# Designing a minibinder against a DUF3024 domain-containing protein

The starting design was a 63-residue helical minibinder, modelled against a DUF3024 domain-containing protein. Nothing was measured in a lab: the structures and the verdict on each mutant all came from computational prediction.

Target sequence: MAFNDIELANIEKCMEFFLEKRRPAEHLRDELDLQYRIEDDSVVIFEVRLLTWSNTRVEEPVAKIVYNQITGSWSLLWMDKDSNWHHYDEKMLGSFSDAIKLVEDDLQGYFFG

Starting design: MDFKEVEKSLKTKDYSKDELILILSYIQKKLRRNIFSKNPDPEEIKLIIKIIIIIIILYLKKQ

In silico complex, binder last:
Amino acid sequence: MAFNDIELANIEKCMEFFLEKRRPAEHLRDELDLQYRIEDDSVVIFEVRLLTWSNTRVEEPVAKIVYNQITGSWSLLWMDKDSNWHHYDEKMLGSFSDAIKLVEDDLQGYFFG
Amino acid sequence: MDFKEVEKSLKTKDYSKDELILILSYIQKKLRRNIFSKNPDPEEIKLIIKIIIIIIILYLKKQ
Repeated sequence: MAFNDIELANIEKCMEFFLEKRRPAEHLRDELDLQYRIEDDSVVIFEVRLLTWSNTRVEEPVAKIVYNQITGSWSLLWMDKDSNWHHYDEKMLGSFSDAIKLVEDDLQGYFFG
Repeated sequence: MDFKEVEKSLKTKDYSKDELILILSYIQKKLRRNIFSKNPDPEEIKLIIKIIIIIIILYLKKQ
């Protein structure tokens, strides 16, 4: 089941504040930018990069925040070198905001290095 | 994936300090994702570390 209007509004507001703090300066965004998309039960955060050595543009997933409708809780995932999603922590999170704070803090370097 | 291409370009192309920082950020993220994966690739890790060292040397020379 997709997010309802109230859930979408909350996610979009949270992502606006996150991106306002985290996006590169405007003059760098042609080479590196940060974006997101909302899927059925999840939000995917990704980088858009210009690889200057090959002059190609790539989208690289950074984080996935998944809502579990059965438990009412959230999971945070990061992507490894083989394009597999891994749980950031085995514990479920109580809110979308809790997940975004972990991505923003990036204490382990999993999301932005 | 094409880390040998990155190494070659660093030896032949004159990157600015800003470009070197962006390349470094990409390469460091690839290093961490390799090390923390279920099946790290030691040969790829060696190449990535070599590239990081090259970038640092090039960055320091731009002063």

The binder's second helix made most of the interface. Near its beginning, Leu22 rested on target Glu31 and Leu32, while binder Ile23 and Tyr26 joined Glu5, Val6 and Ser9 of the first helix around target Trp53. Its middle was polar: Ser25 hydrogen-bonded to target Arg49, and binder Lys29 and Lys30 formed salt bridges with target Glu47 and Glu60, respectively. Toward its end, Arg32 and Arg33 hydrogen-bonded to the target's backbone, and Phe36 lay against target Trp78 and Tyr110.

Each mutant was made from, and compared with, the best design up to that point, called the working design.

## 1. V6F, R32Q and N39D

This triple mutant was predicted to bind more weakly and was dropped. Binder Val6 had touched target Trp53, binder Arg32 had hydrogen-bonded to the backbone of target Gln108 and Gly109, and the backbone of binder Asn39 to target Lys81. The mutant could not be placed reliably, so neither its contacts nor the responsible mutation could be identified.

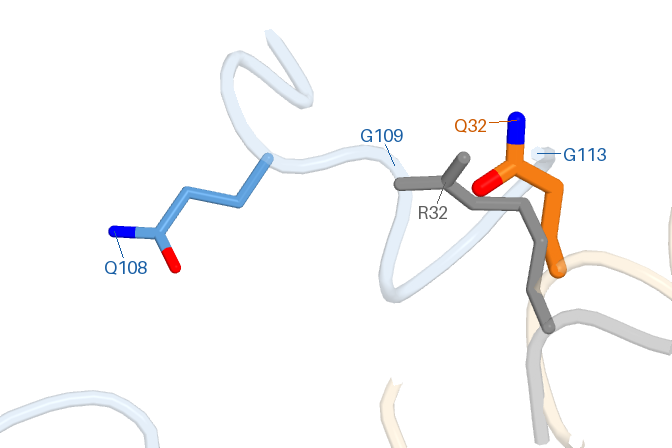
R32Q beside target Gln108, Gly109 and Gly113, with the old side chain gray, the new one orange and target residues blue. These views use one predicted model apiece and draw its polar contacts as dashes; only those that persist from model to model count as bonds in the text.

## 2. L22I and K38D

L22I with K38D outperformed the start in silico and became the working design. Binder Ile22 kept leucine's contacts, added target Leu28 and made a backbone hydrogen bond to target Arg49; binder Asp18 also reached that leucine. In the binder's loop, Asp38 gave up target His86 and sat near the like-charged target Asp80. That looked unfavorable, suggesting that the gain came from the fit of the branched isoleucine, though neither mutation was tested alone.

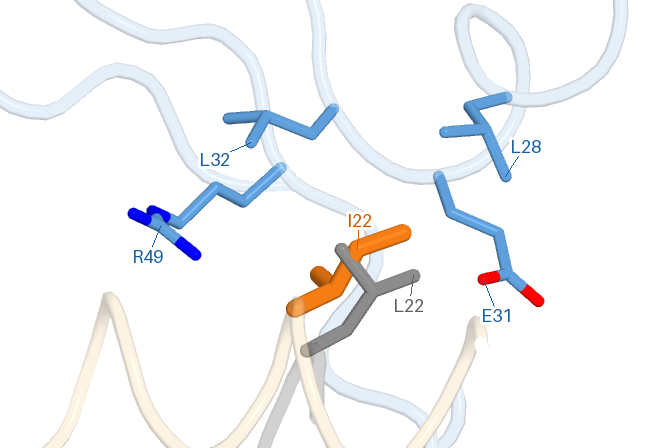
L22I with target Leu28, Glu31, Leu32 and Arg49.

## 3. S25A and R33W

Together, S25A and R33W were expected to hurt greatly, and no trustworthy pose emerged. Alanine lacked the hydroxyl that binder Ser25 had offered target Arg49. Binder Arg33 had hydrogen-bonded to the backbone of target Pro61 and Met79 while lying along Met79 to Lys81, a role that a rigid tryptophan could probably not fill. Either loss may have mattered.

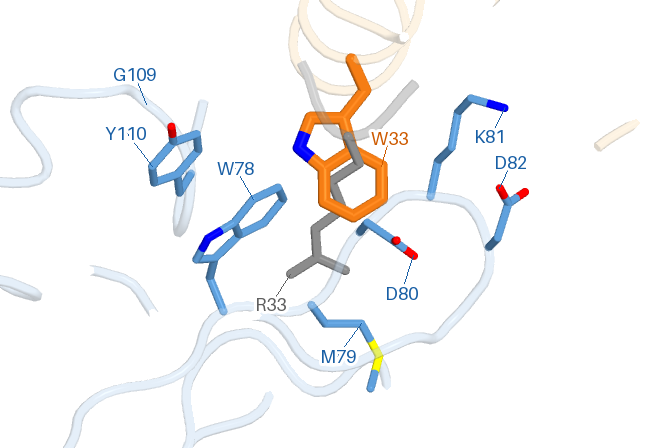
R33W with target Trp78 to Asp82, Gly109 and Tyr110.

## 4. I22A and D38N

The I22A and D38N mutant was far inferior by the score, and its placement on the target was uncertain. Asparagine should have eased any repulsion from target Asp80, so suspicion fell on the alanine, which was probably too short to cover target Leu28, Glu31 and Leu32 as isoleucine had.

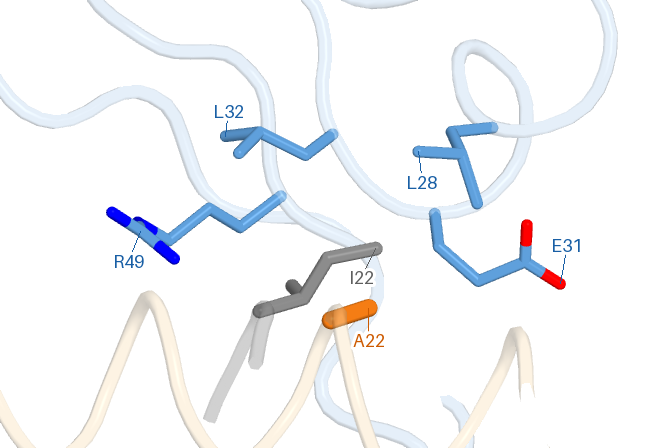
I22A with target Leu28, Glu31, Leu32 and Arg49.

## 5. K29V and D38R

K29V with D38R underperformed in silico. In the working design, binder Lys29 bridged target Glu47 and Glu60, despite the nearby positive charge of target Arg49. Valine kept only the contact with target Phe112. Binder Arg38 reached target His86, while binder Arg33 lost a backbone hydrogen bond with target Lys81. The missing salt bridges were a plausible cause, though not an isolated one.

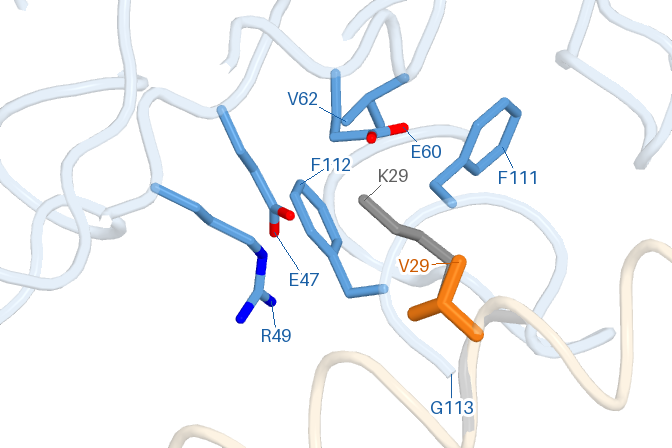
K29V among target residues including Glu47, Arg49, Glu60 and Phe112.

## 6. Q28R and F36H

With Q28R and F36H the design was predicted to bind more tightly, and both were carried forward. Binder Gln28 had only grazed target Gly113, whereas the longer arginine hydrogen-bonded to its backbone. Since that glycine ends the target chain, a positive side chain may have suited it. Binder His36 kept a ring against target Trp78 and Tyr110. Binder Ser37 and Asp38 drew away from target Asp80, removing a like-charge pairing, so the gain had several possible sources.

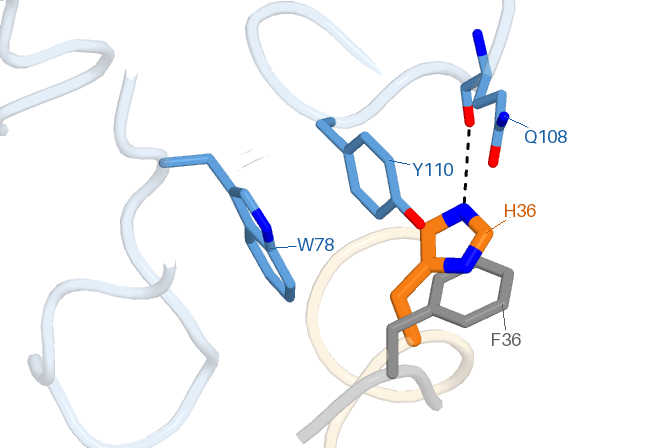
F36H with target Trp78, Gln108 and Tyr110.

## 7. I22M and K30R

Combining I22M and K30R gave much weaker predicted binding. Binder Met22 touched target Leu32 but lost isoleucine's contacts with target Leu28, Glu31 and Arg49. Binder Arg30 merely brushed target Glu60 and Lys81, and neither it nor binder Lys29 now formed a salt bridge with that glutamate. Preserving hydrophobicity and charge was apparently not enough when side-chain shape changed.

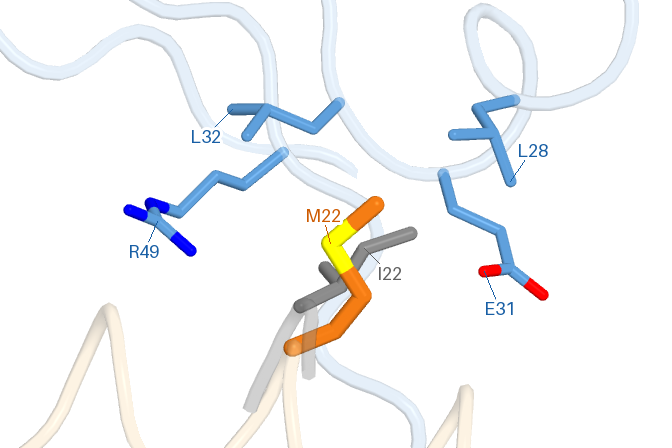
I22M with target Leu28, Glu31, Leu32 and Arg49.

## 8. E19Q

E19Q alone was superior by the score and entered the working design. Binder Glu19 had held a negative charge close to target Glu31. Glutamine, similar in size but neutral, settled against that glutamate and hydrogen-bonded to it, most likely turning repulsion into attraction. Elsewhere, binder Tyr15 gained target Thr52, and binder Tyr26 lost its hydrogen bond to target Glu60.

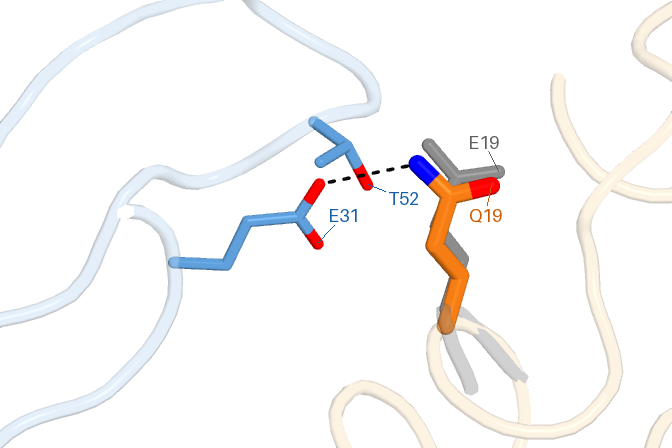
E19Q with target Glu31 and Thr52.

## 9. I23M

I23M was expected to hurt and was set aside. Both side chains lay against target Trp53. Binder Met1 even joined them there, and binder Tyr26 regained its bond to target Glu60, so the contacts did not explain the decline.

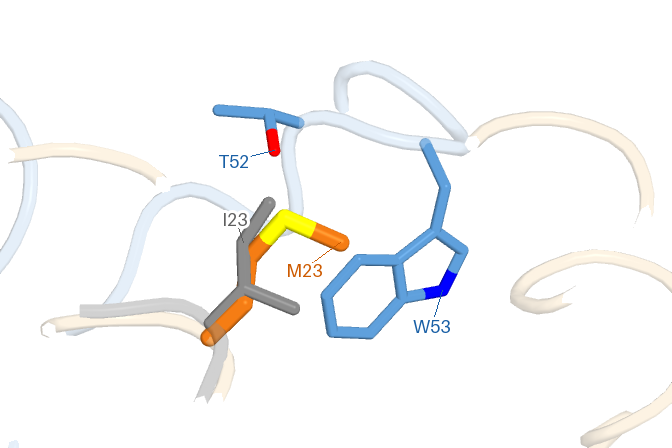
I23M with target Thr52 and Trp53.

## 10. I23M and K29M

Paired with K29M, I23M again underperformed the working design in silico. Binder Met23 stayed on target Trp53, while binder Met29 lost both of lysine's salt bridges and its contact with target Phe112, resting only on target Glu60. Because I23M was unfavorable alone, the separate effect of K29M was unclear.

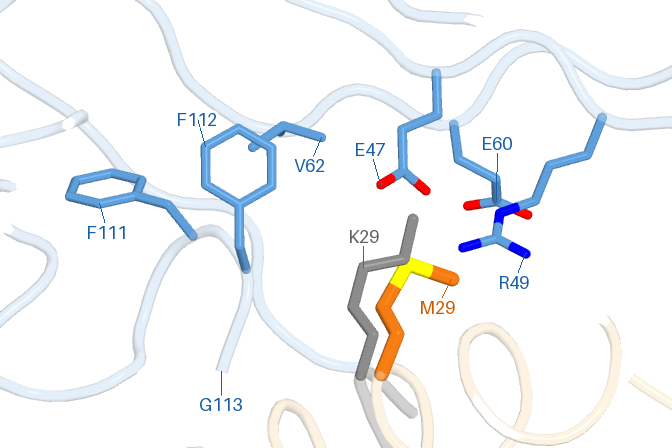
K29M among target residues including Glu47, Arg49, Glu60 and Phe112.

## 11. R32V and H36R

R32V with H36R left predicted binding about unchanged and was not kept. Binder Val32 still touched target Gly113 but lost target Gly109 and the hydrogen bond to the backbone of target Gln108. Binder Arg36 took over that bond while staying on target Trp78 and Tyr110, and binder Arg33 gained a salt bridge with target Glu60. Gains and losses may have cancelled.

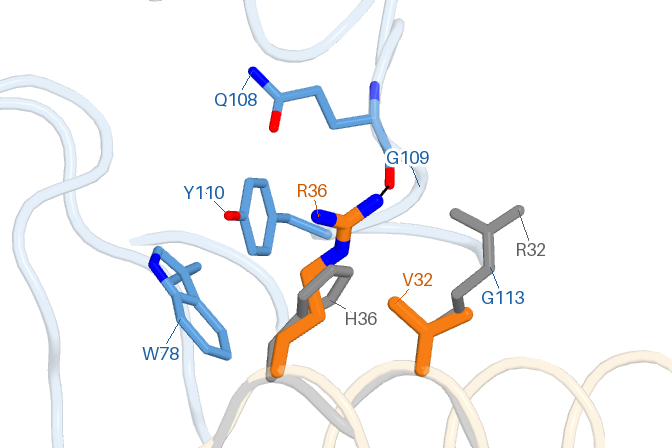
H36R and R32V with target Trp78, Gln108, Gly109, Tyr110 and Gly113.

## 12. K4E

K4E was roughly neutral by the score, and the working design stood. Neither lysine nor glutamate at this first-helix position made lasting contact with the target, which probably explained why a charge reversal mattered so little.

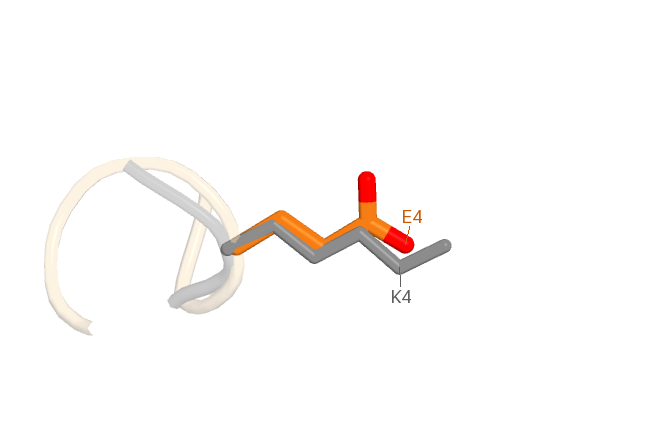
K4E, with no target residue near enough to draw.

## 13. E5K and I23M

The mutant carrying E5K and I23M was predicted to bind more weakly. Binder Glu5 had leaned on target Trp53, which lysine scarcely reached, although binder Met23 remained there. Farther along, binder Asp38 again approached target Asp80. I23M alone might have accounted for the result.

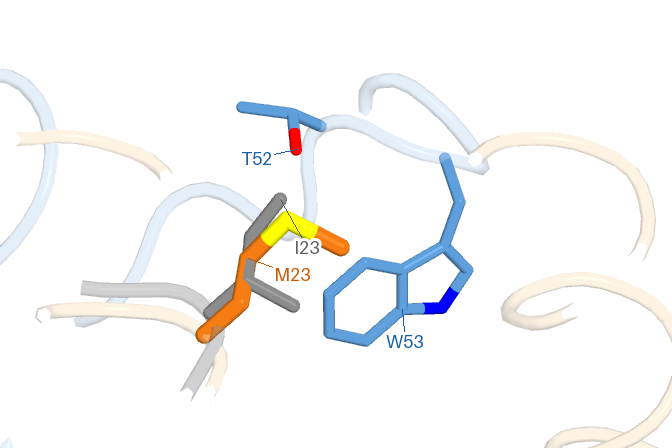
I23M beside target Thr52 and Trp53.

## 14. E5K, I23M and K29M

E5K, I23M and K29M together were inferior by the score. Binder Lys5 shifted to target Ser54, while binder Met1 and Met23 touched target Trp53. Binder Met29 again traded two salt bridges for simple contact with target Glu60. A new salt bridge from binder Arg33 to that glutamate was apparently insufficient compensation.

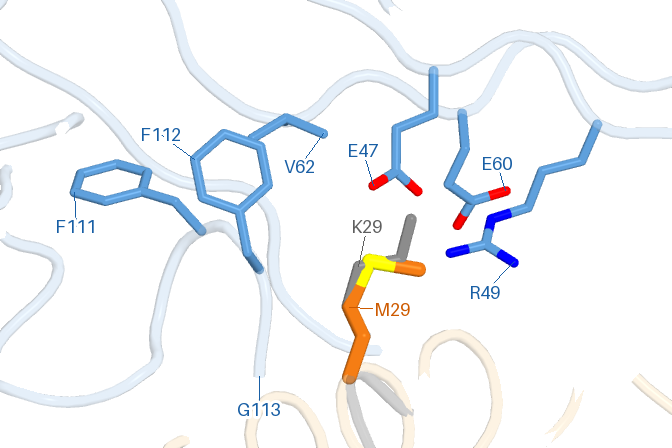
K29M near target residues including Glu47, Glu60, Val62 and Phe112.

## 15. I22R and K29I

I22R with K29I underperformed by a wide margin in silico. Binder Arg22 formed a salt bridge with target Glu31, but binder Gln19 lost its hold on the same residue, and target Leu28 lost both binder positions 18 and 22. Binder Ile29 kept target Phe112 without either of lysine's salt bridges. The new charge pair seemed a poor exchange for so many losses.

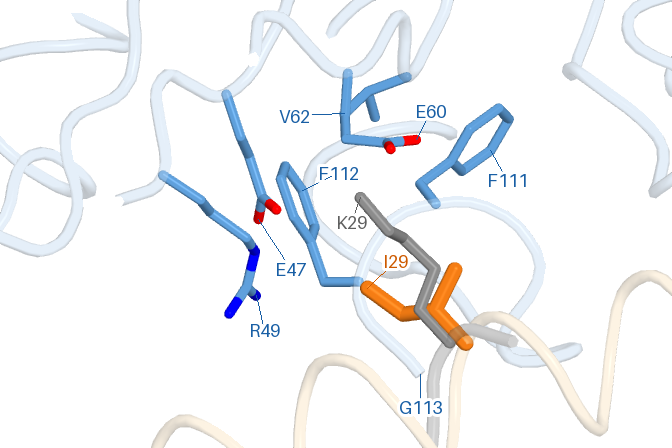
K29I among target residues including Glu47, Arg49, Glu60 and Phe112.

## 16. Q63N

Q63N made no appreciable difference to predicted binding and was not adopted. It shortened the amide side chain of the binder's last residue, which had no stable partner on the target before or after.

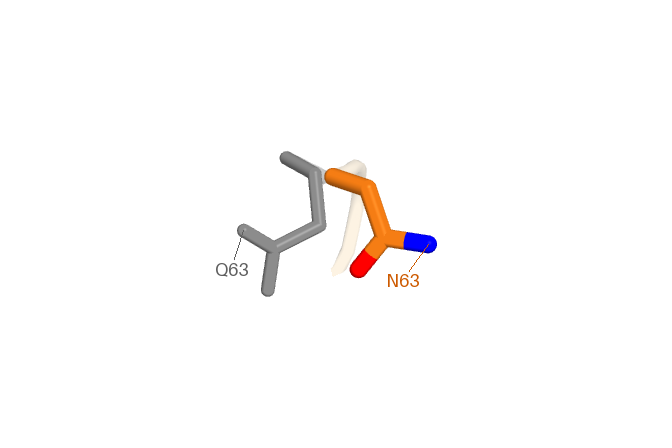
Q63N, with no target residue within drawing distance.

## 17. I23M, K29M and R32G

I23M, K29M and R32G together were expected to help, and all three were kept. Binder Met23 stayed on target Trp53, and binder Met29 now lay against target Glu47, Glu60 and Phe112. Binder Gly32 gave up arginine's hydrogen bond to target Gln108 and only skimmed target Gly109.

This design differed from mutant 10 solely by R32G, so in this background glycine turned a loss into a gain. Its own contacts did not explain why. Removing a bulky side chain may have let the helix settle so that the methionine at position 29 fitted better, but R32G was never tested without the two methionines.

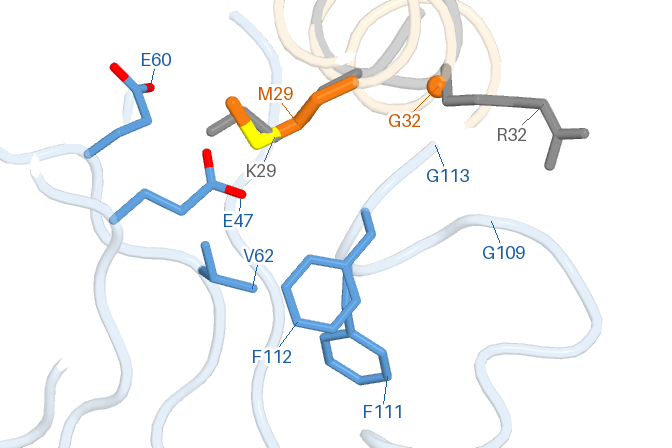
K29M and R32G with target residues including Glu47, Glu60, Gly109 and Phe112.

## The final design

Mutant 17 was the best overall, carrying E19Q, L22I, I23M, Q28R, K29M, R32G, F36H and K38D. It was predicted to bind far more tightly than the start, and its interface was modelled with confidence.

Final sequence: MDFKEVEKSLKTKDYSKDQLIIMLSYIRMKLGRNIHSDNPDPEEIKLIIKIIIIIIILYLKKQ

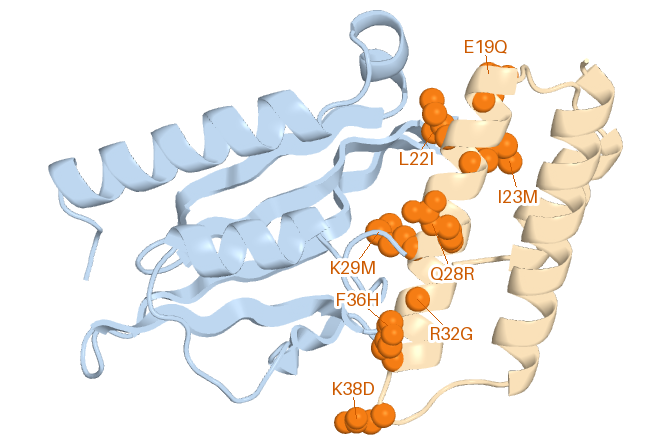
The whole final complex, with the target pale blue, the binder pale orange and side chains that differ from the start as orange spheres.

## What the predictions favored

The predictions favored one helix running from target Leu28 to target Trp78 and Tyr110. At its beginning, they preferred a neutral amide at binder position 19, facing target Glu31, and isoleucine at position 22, against target Leu28 and Leu32. Target Trp53 was surrounded by the binder's first helix, its aromatic Tyr26 and a hydrophobic residue at position 23.

In the middle, the best design retained binder Ser25 for target Arg49, binder Lys30 for target Glu60, and binder Arg33 for that glutamate and the target's backbone. Binder Arg28 reached the target's final glycine. Binder position 36 needed to cover target Trp78 and Tyr110, as phenylalanine, histidine and arginine all did. Methionines at binder positions 23 and 29 were favored only alongside glycine at 32; otherwise, designs with isoleucine and lysine there fared better.

The predictions argued against an acid facing target Glu31. With less certainty, because these mutations came in pairs, they also disfavored alanine, methionine or arginine at binder position 22, valine or isoleucine at 29, and replacing Ser25 and Arg33 together. Mutations away from the interface, at binder positions 4 and 63, brought no predicted gain.